# XkdN-like phage protein: nanobody design notes

One aspartate gives this site its character. It sits on a helix of the target among mostly small and greasy neighbours, and the starting nanobody met it with two hydrogen bonds from the backbone of its third loop. The target is a phage XkdN-like protein from Bacillales, and the sequence shown may be one domain of it. Everything below is computed, structures and outcomes alike; nothing was measured at the bench. Residues are numbered straight along each chain, not by an antibody scheme.

Target sequence: MTKKTLSLAELIQEKAKYKLGGETKTVELTVERLNANIIIEIPEVALCMDALDQKDDETGKKADDYLVYTIIKEPNLKDKELQKVYECTEPTDILEQIFTRGEIADISTFALDAAGFKRGTVKVVEELKN

Starting nanobody: QVQLVESGGGSVQAGGSLRLSCAASGQTFNIQSYGWFRQAPGKEREGVAALRTILGKPYYADSVKGRFTVSLDNAKNTVYLQMNSLKPEDTALYYCAARLTGIGISLSPEEYDYWGQGTQVTVSA

Predicted starting complex, target first:
């Protein structure tokens, strides 16, 4: 099926259908090793940019930790008792106490992709090229 | 599954320049970042430069900052390392690596999932 050109008239008349943003979006993810789910909030563009701007000591962990710690909503990783039980020095220390580096990397990559930071979101219409 | 093939190595006098290339093939859409690494005889493999495929912010080891430039042609799935003002201590086997997950820029070899076979760079005094 050929997709039609995005209509000016529809954009004007159907703002609620087309307007980006406004709502917080959450996603439930399964952590297979833990046989349990977590709930994350899909990051806004600003948070994605902040995470990608994190400076690091050559490990690359700081950007992932910043994003993942910020977007996990359940369980509440900011809980003071949890932080104390796991003897966290920095708030993000909790991440490696519960999750593997691979799991943290998977969550951050998923979140960035879900927020639209991935290749292939627009494609050339091949039939018009010839 | 990703394959990486480096090229462009060779011998050059100190102060000279070389440009390394790394062609990626296979499931390249999944690559989050590329890194260049090097290993001199008797030393550990060390990170040289890296960048993300999206918002390609380059990162450099202090020893090469200002002399080396990493770049990426996403259309060709090819990453480059322009090496200027080469020194004898830059002599090493240079590796290209690809990282599939994680959004941070890393110079740690253990973060990388796929590796090329390497290309030799030799810098004579």

The aspartate is the target's Asp64. In the starting model, binder Ile103 lay against target Ala63, Asp64, Leu67, Ser108 and Leu112, and the backbones of Ile103 and Gly104 bonded to Asp64. Nearby, the third loop ran along target Glu58 and Thr59. The binder's second loop covered Met49, Leu52 and Phe117, and its first loop reached Arg119.

Design 1. The replacements were Thr28Asp and Gln32Ser in the binder's first loop and Ile103Asn in its third. Thr28 had given a backbone hydrogen bond to target Arg119, Gln32 had rested on Thr109, and Ile103 had filled the greasy spot beside Asp64. Together they likely made the binder much looser than the starting design, which stayed the best design so far. The model placed none of the new residues confidently, so no new contacts can be read. A likely reason is that Asn103 put a polar side chain among greasy target residues.

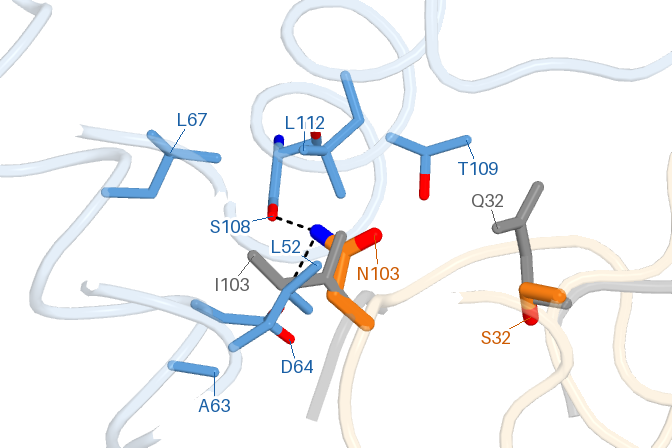
Close-up of Ile103Asn and Gln32Ser, with old side chains gray, new ones orange, and target residues Leu52, Ala63, Asp64, Leu67, Ser108, Thr109 and Leu112 blue. Throughout, dashed lines are the polar contacts of just the one model drawn; a bond that most other predictions lack is treated as absent in the text.

Design 2. The replacements were Phe29Leu, Arg52Gln and Tyr59Asp. Phe29 had lain against target Arg119, Arg52 had covered Leu52 and hydrogen-bonded to its backbone, and Tyr59 had rested on Glu58. The three were predicted to strengthen binding to the target, and this became the best design so far. Leu29 stayed on Arg119, Gln52 kept its packing on Leu52 but not the hydrogen bond, and Asp59 formed a salt bridge with target Lys55. Binder Ile54 and Leu55 both gained contact with Leu112. The contacts do not show which replacement helped.

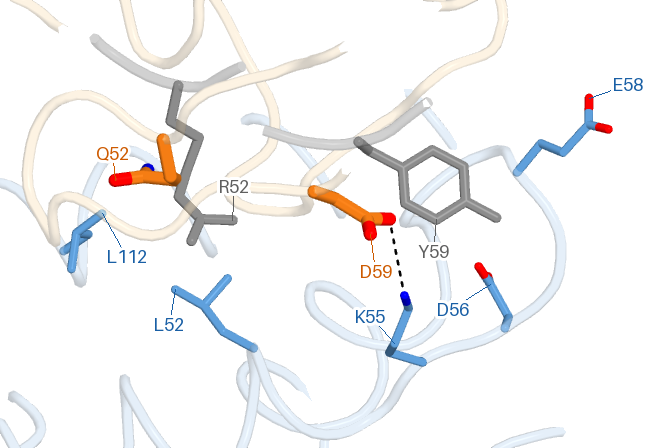
Close-up of Arg52Gln and Tyr59Asp, with target residues Leu52, Lys55, Asp56, Glu58 and Leu112.

Design 3. Thr101Met, Gly102Ser and Ile105Ala all fell in the third loop. Thr101 had only grazed target Ala105, Asp106 and Thr109, the backbone of Gly102 had bonded to Thr109, and Ile105 had lightly touched Leu52, Thr59 and Gly60. Predicted consequence of the three replacements: strongly weakened binding, so the best design so far was kept. The model gave no dependable position for any of them. One possible reason is that Ser102 added a side chain where glycine had none.

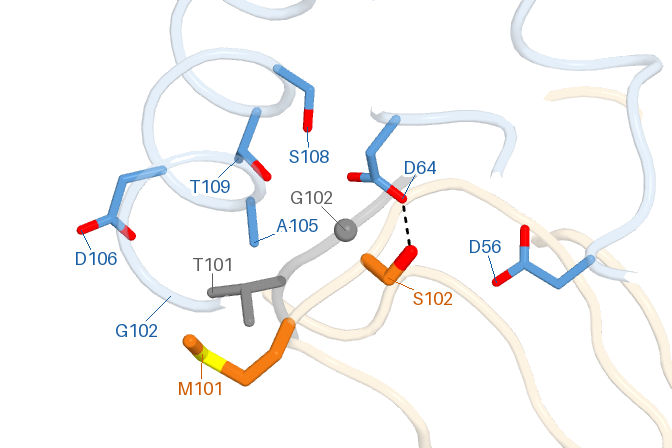
Close-up of Gly102Ser and Thr101Met, with target residues Asp56, Asp64, Gly102, Ala105, Asp106, Ser108 and Thr109.

Design 4. The replacements were Lys57Met in the second loop and Arg99Asn in the third. Lys57 had packed on target Leu52 and paired its charge with Asp53, while Arg99 had made only light contact with Thr59. With both introduced, the modelled complex was much weaker, and the best design so far did not change. Met57 still covered Leu52, but Asn99 held no steady contact. Binder Asp59 also lost its salt bridge with Lys55, and Gln32 its contact with Thr109. Methionine carries no charge to pair with Asp53, which probably contributed.

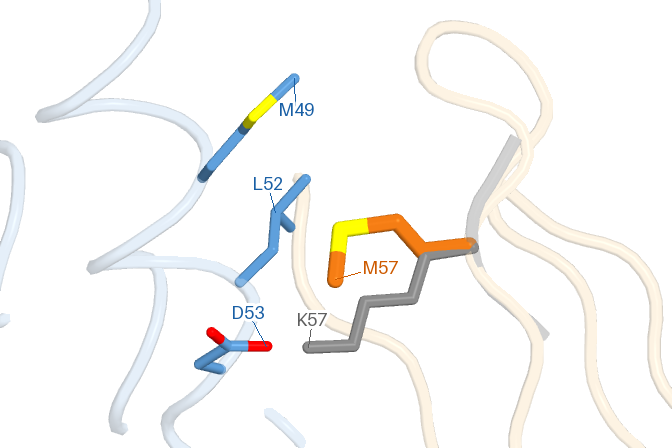
Close-up of Lys57Met, with target residues Met49, Leu52 and Asp53.

Design 5. The replacements were Gly104Asn, Ile105Glu and Glu111Ser. The backbone of Gly104 had bonded to target Asp64, Ile105 had brushed Leu52, Thr59 and Gly60, and Glu111 had lightly touched Thr59 and Lys61. This trio likely made a much looser binder than the best design so far, which was retained. No new contacts could be read with confidence. Asn104 may simply have needed more room than glycine beside Asp64.

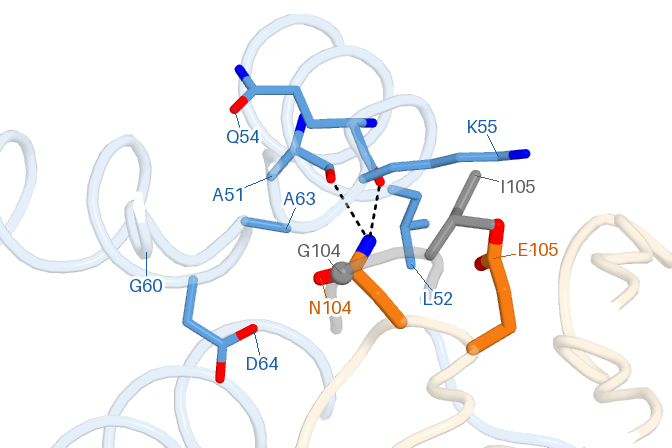
Close-up of Gly104Asn and Ile105Glu, with target residues Ala51, Leu52, Gln54, Lys55, Gly60, Ala63 and Asp64.

Design 6. The replacements were Gln32Met and Asp59Tyr, the second restoring the starting residue. Gln32 had rested on target Thr109, and Asp59 had been paired with Lys55. The two were predicted to strengthen binding to the target, and this became the best design so far. Met32 kept the contact with Thr109. Tyr59 gave up the salt bridge but spread over Asp56, Asp57 and Glu58, with a side-chain hydrogen bond to the backbone of Glu58. A likely reason is that the large, uncharged tyrosine suited this acidic stretch better than another acid, though Met32 changed at the same time.

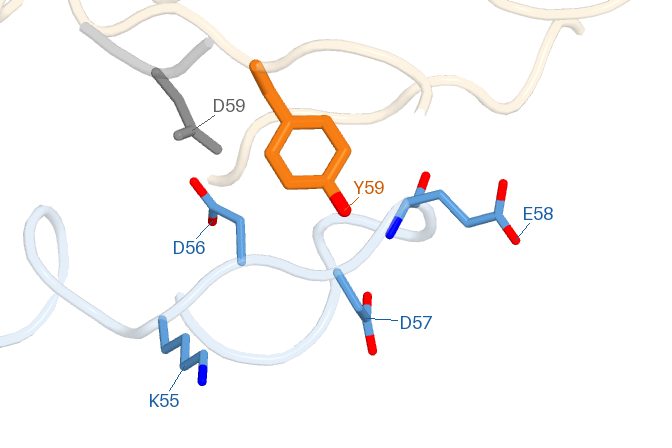
Close-up of Asp59Tyr, with target residues Lys55, Asp56, Asp57 and Glu58.

Design 7. The replacements were Gly102Tyr and Ile105Phe. The backbone of Gly102 had bonded to target Thr109, and Ile105 had paired backbone to backbone with Gly60. Predicted consequence of the pair: strongly weakened binding, and the best design so far stood. Phe105 kept the pairing with Gly60. Tyr102 covered Lys61, Asp64, Arg101 and Ala105 but lost the bond to Thr109, and binder Met32 came away from Thr109 too. The tyrosine was probably too bulky for this place.

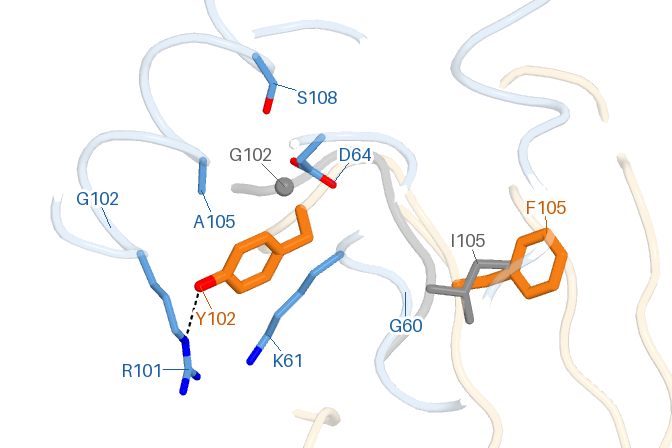
Close-up of Gly102Tyr and Ile105Phe, with target residues Gly60, Lys61, Asp64, Arg101, Gly102, Ala105 and Ser108.

Design 8. The replacements were Tyr59Arg, Leu100His and Ile103Gln. Tyr59 had covered target Asp56, Asp57 and Glu58, Leu100 had barely reached Thr109, and Ile103 had sat in its greasy spot with a backbone bond to Asp64. With all three introduced, the modelled complex was much weaker, and the best design so far was unchanged. The new residues had no reliable placement. Gln103, like Asn103 earlier, was polar where the target is largely greasy, a plausible part of the loss.

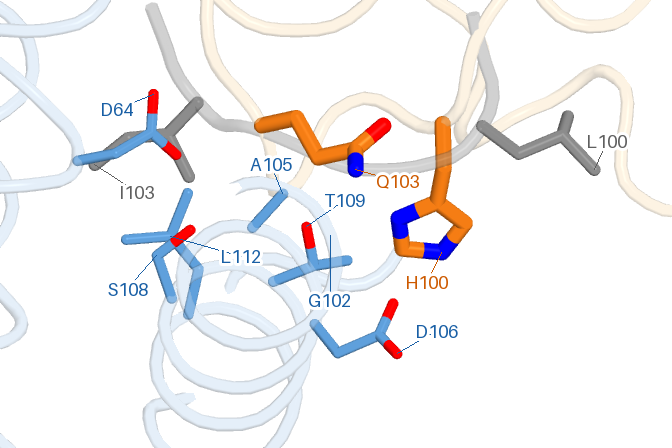
Close-up of Ile103Gln and Leu100His, the variant laid onto the earlier design's pose, with target residues Asp64, Gly102, Ala105, Asp106, Ser108, Thr109 and Leu112.

Design 9. The replacements were Met32Phe and Gly102Asn. Met32 had rested on target Thr109, and the backbone of Gly102 had bonded to the same residue. The pair likely made a much looser binder than the best design so far, which was kept. The whole binder shifted in the model. Phe32 still lay on Thr109, but Asn102 only skimmed Asp64 and its bond to Thr109 was gone. New salt bridges, from binder Lys57 to Asp53 and from Arg99 to Asp56, did not make up for it. Asn102 again added bulk in place of glycine, which may be the cause.

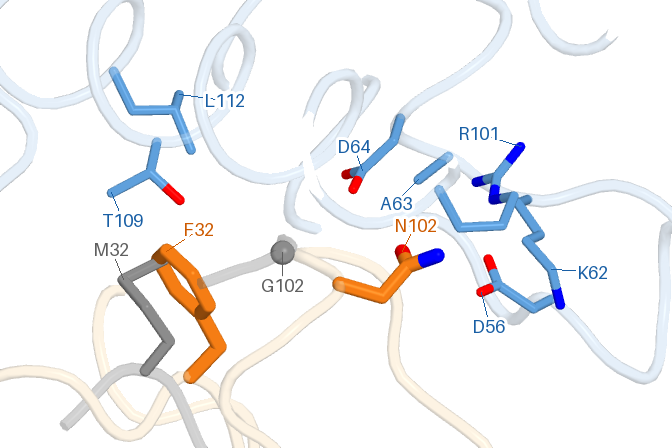
Close-up of Gly102Asn and Met32Phe, with target residues Asp56, Lys62, Ala63, Asp64, Arg101, Thr109 and Leu112.

Design 10. The replacements were Leu55Glu and Ile105Val. Leu55 had packed on target Met49 and Leu52, and Ile105 had paired backbone to backbone with Gly60. The two were predicted to strengthen binding to the target, giving a new best design so far. Glu55 kept both contacts, though it sat close to the like-charged Asp53. Val105 touched residues 57 to 60 only lightly. Around Arg119, the backbones of binder Leu29 and Ile31 and the residue Thr53 gained hydrogen bonds, while Thr28 and Asn74 lost theirs. These contacts do not clearly explain the gain.

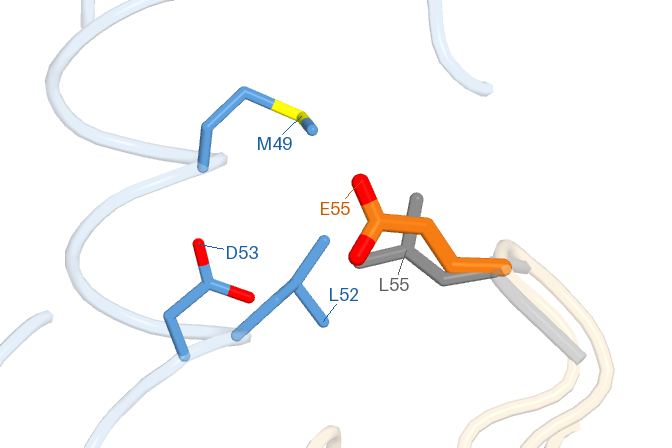
Close-up of Leu55Glu, with target residues Met49, Leu52 and Asp53.

Design 11. The replacements were Thr53Gly and Leu107Ile. Thr53 had hydrogen-bonded to target Arg119, and Leu107 had packed on Glu58 while pairing with its backbone. Predicted consequence of the two: strongly weakened binding, so the best design so far remained. Neither new residue was placed with confidence. Glycine has no side chain to offer Arg119, which may account for part of the loss.

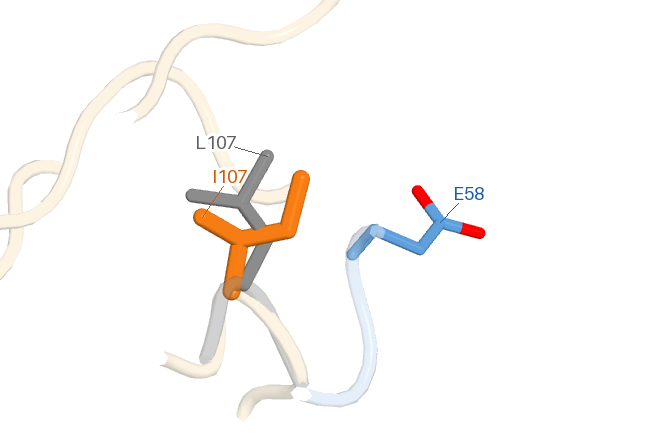
Close-up of Leu107Ile, the variant laid onto the earlier design's pose, with target residue Glu58.

Design 12. The replacements were Asn30Leu, Ile31Leu and Gly102Arg. Asn30 had only grazed target Arg119, the backbone of Ile31 had bonded to it, and the backbone of Gly102 had bonded to Thr109. With these introduced, the modelled complex was much weaker, and the best design so far was not replaced. The new contacts were too uncertain to describe. Arg102 was yet another larger residue in glycine's place, a likely contributor.

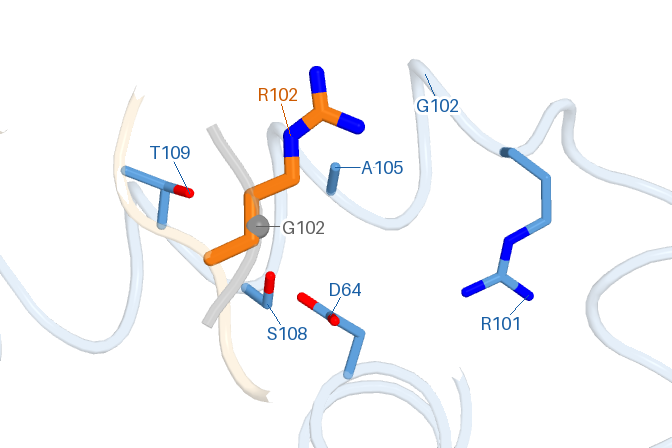
Close-up of Gly102Arg, the variant laid onto the earlier design's pose, with target residues Asp64, Arg101, Gly102, Ala105, Ser108 and Thr109.

Design 13. The replacements were Ile54Val and Gly104Ile. Ile54 had packed on target Leu112 and Phe117, and the backbone of Gly104 had bonded to Asp64. The pair likely made a much looser binder than the best design so far, which was carried on. The model could not settle either residue. Ile104, like Asn104 before it, was far larger than glycine, and crowding near Asp64 is a reasonable suspicion.

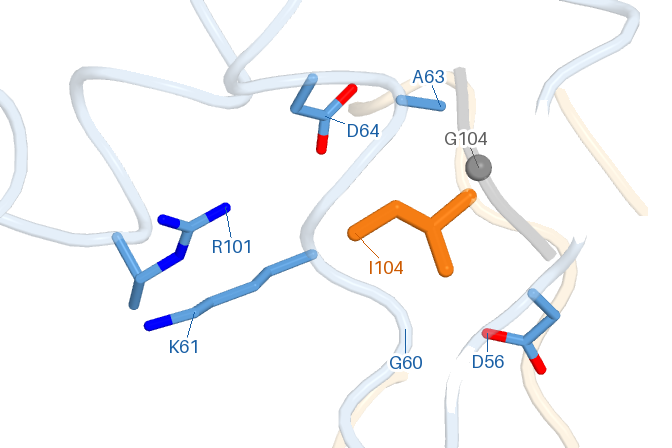
Close-up of Gly104Ile, with target residues Asp56, Gly60, Lys61, Ala63, Asp64 and Arg101.

Design 14. The replacements were Thr53Asn and Ile103Val. Thr53 had hydrogen-bonded to target Arg119, and Ile103 had filled the spot lined by Ala63, Asp64, Leu67, Ser108 and Leu112. The two were predicted to weaken binding to the target greatly, and the best design so far stayed in place. Asn53 kept its hydrogen bond and also packed on Arg119. Val103 kept the backbone bond to Asp64 but moved off Ala63 and Leu67 and onto Ala51 and Leu52. Valine is smaller than isoleucine and probably filled the spot less well.

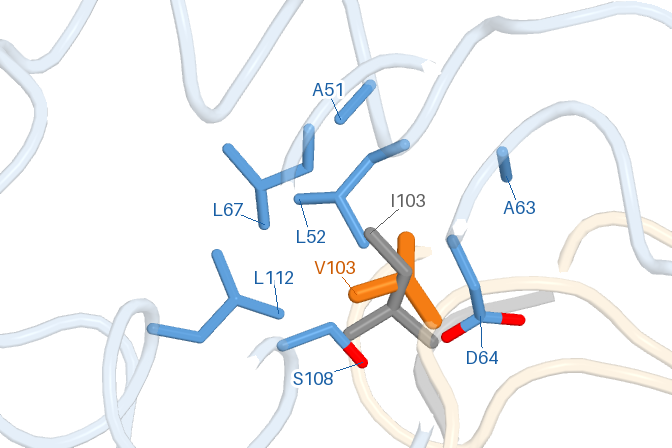
Close-up of Ile103Val, with target residues Ala51, Leu52, Ala63, Asp64, Leu67, Ser108 and Leu112.

Design 15. The replacements were Gln52Arg and Val105Ile, both returning to starting residues. Gln52 had barely met target Leu52, and Val105 had lightly touched residues 57 to 60. Predicted consequence of the pair: preserved binding, about level with the best design so far, which was kept. Arg52 regained its packing on Leu52 and a side-chain hydrogen bond to that residue's backbone. Ile105 touched what Val105 had. At Arg119, bonds from binder Leu29, Ile31 and Thr53 gave way to ones from Thr28 and Asn74, so gains and losses may have cancelled.

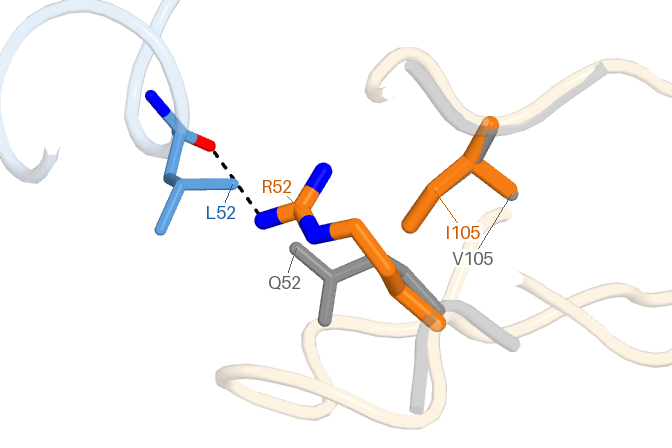
Close-up of Val105Ile and Gln52Arg, with target residue Leu52.

Design 16. The replacements were Asn30Asp, Val105Ile and Ser106Leu. Asn30 had grazed target Arg119, Val105 had lightly touched residues 57 to 60, and the side chain of Ser106 had hydrogen-bonded to the backbone of Thr59. With the three introduced, the modelled complex was much weaker, and the best design so far was retained. No new contact was dependable. Leucine cannot make the hydrogen bond that serine made, a likely part of the loss.

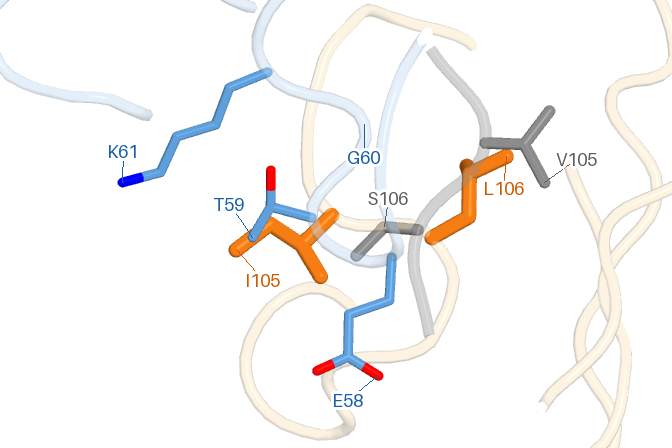
Close-up of Val105Ile and Ser106Leu, the variant laid onto the earlier design's pose, with target residues Glu58, Thr59, Gly60 and Lys61.

The overall best was therefore design 10, predicted to bind far better than the starting nanobody, with a modelled interface of moderate confidence. It differs from the start by Phe29Leu, Gln32Met, Arg52Gln, Leu55Glu and Ile105Val.

Final nanobody: QVQLVESGGGSVQAGGSLRLSCAASGQTLNIMSYGWFRQAPGKEREGVAALQTIEGKPYYADSVKGRFTVSLDNAKNTVYLQMNSLKPEDTALYYCAARLTGIGVSLSPEEYDYWGQGTQVTVSA

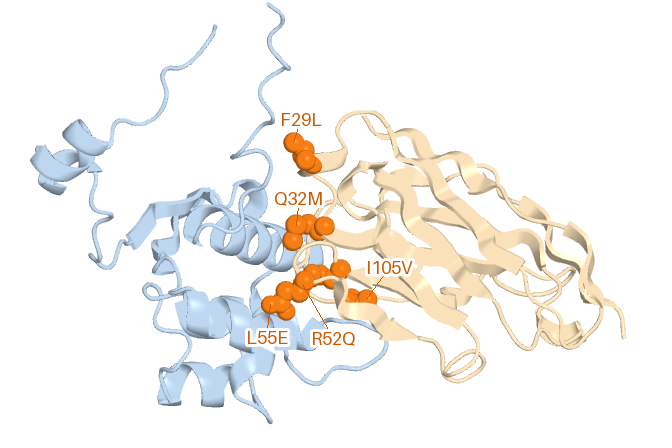
The whole final complex, with the target pale blue, the binder pale orange, and side chains that differ from the start shown as orange spheres.

What this target wants from a binder

The predictions favor a third loop that fits closely around Asp64. Binder position 103 wants a greasy side chain the size of isoleucine: asparagine, glutamine and valine there all came in much weaker designs. Positions 102 and 104 want glycine, whose backbone reaches Thr109 and Asp64; every larger residue tried at either place accompanied a large loss. Serine at 106 suits the backbone of Thr59. These failures always involved other replacements too, so each lesson is a strong hint, not proof.

On the acidic stretch from Asp56 to Glu58, the predictions favor tyrosine at position 59, over aspartate and probably over arginine. Lysine at 57 suits Leu52 and Asp53, and threonine at 53 suits Arg119; replacing either went with a large loss. Methionine at 32 and glutamate at 55 both arrived in improved designs, though neither was tested alone. Positions 52 and 105 look more forgiving: arginine and isoleucine there together did about as well as glutamine and valine. What to avoid, above all, is bulk in place of the two glycines and polar side chains at position 103.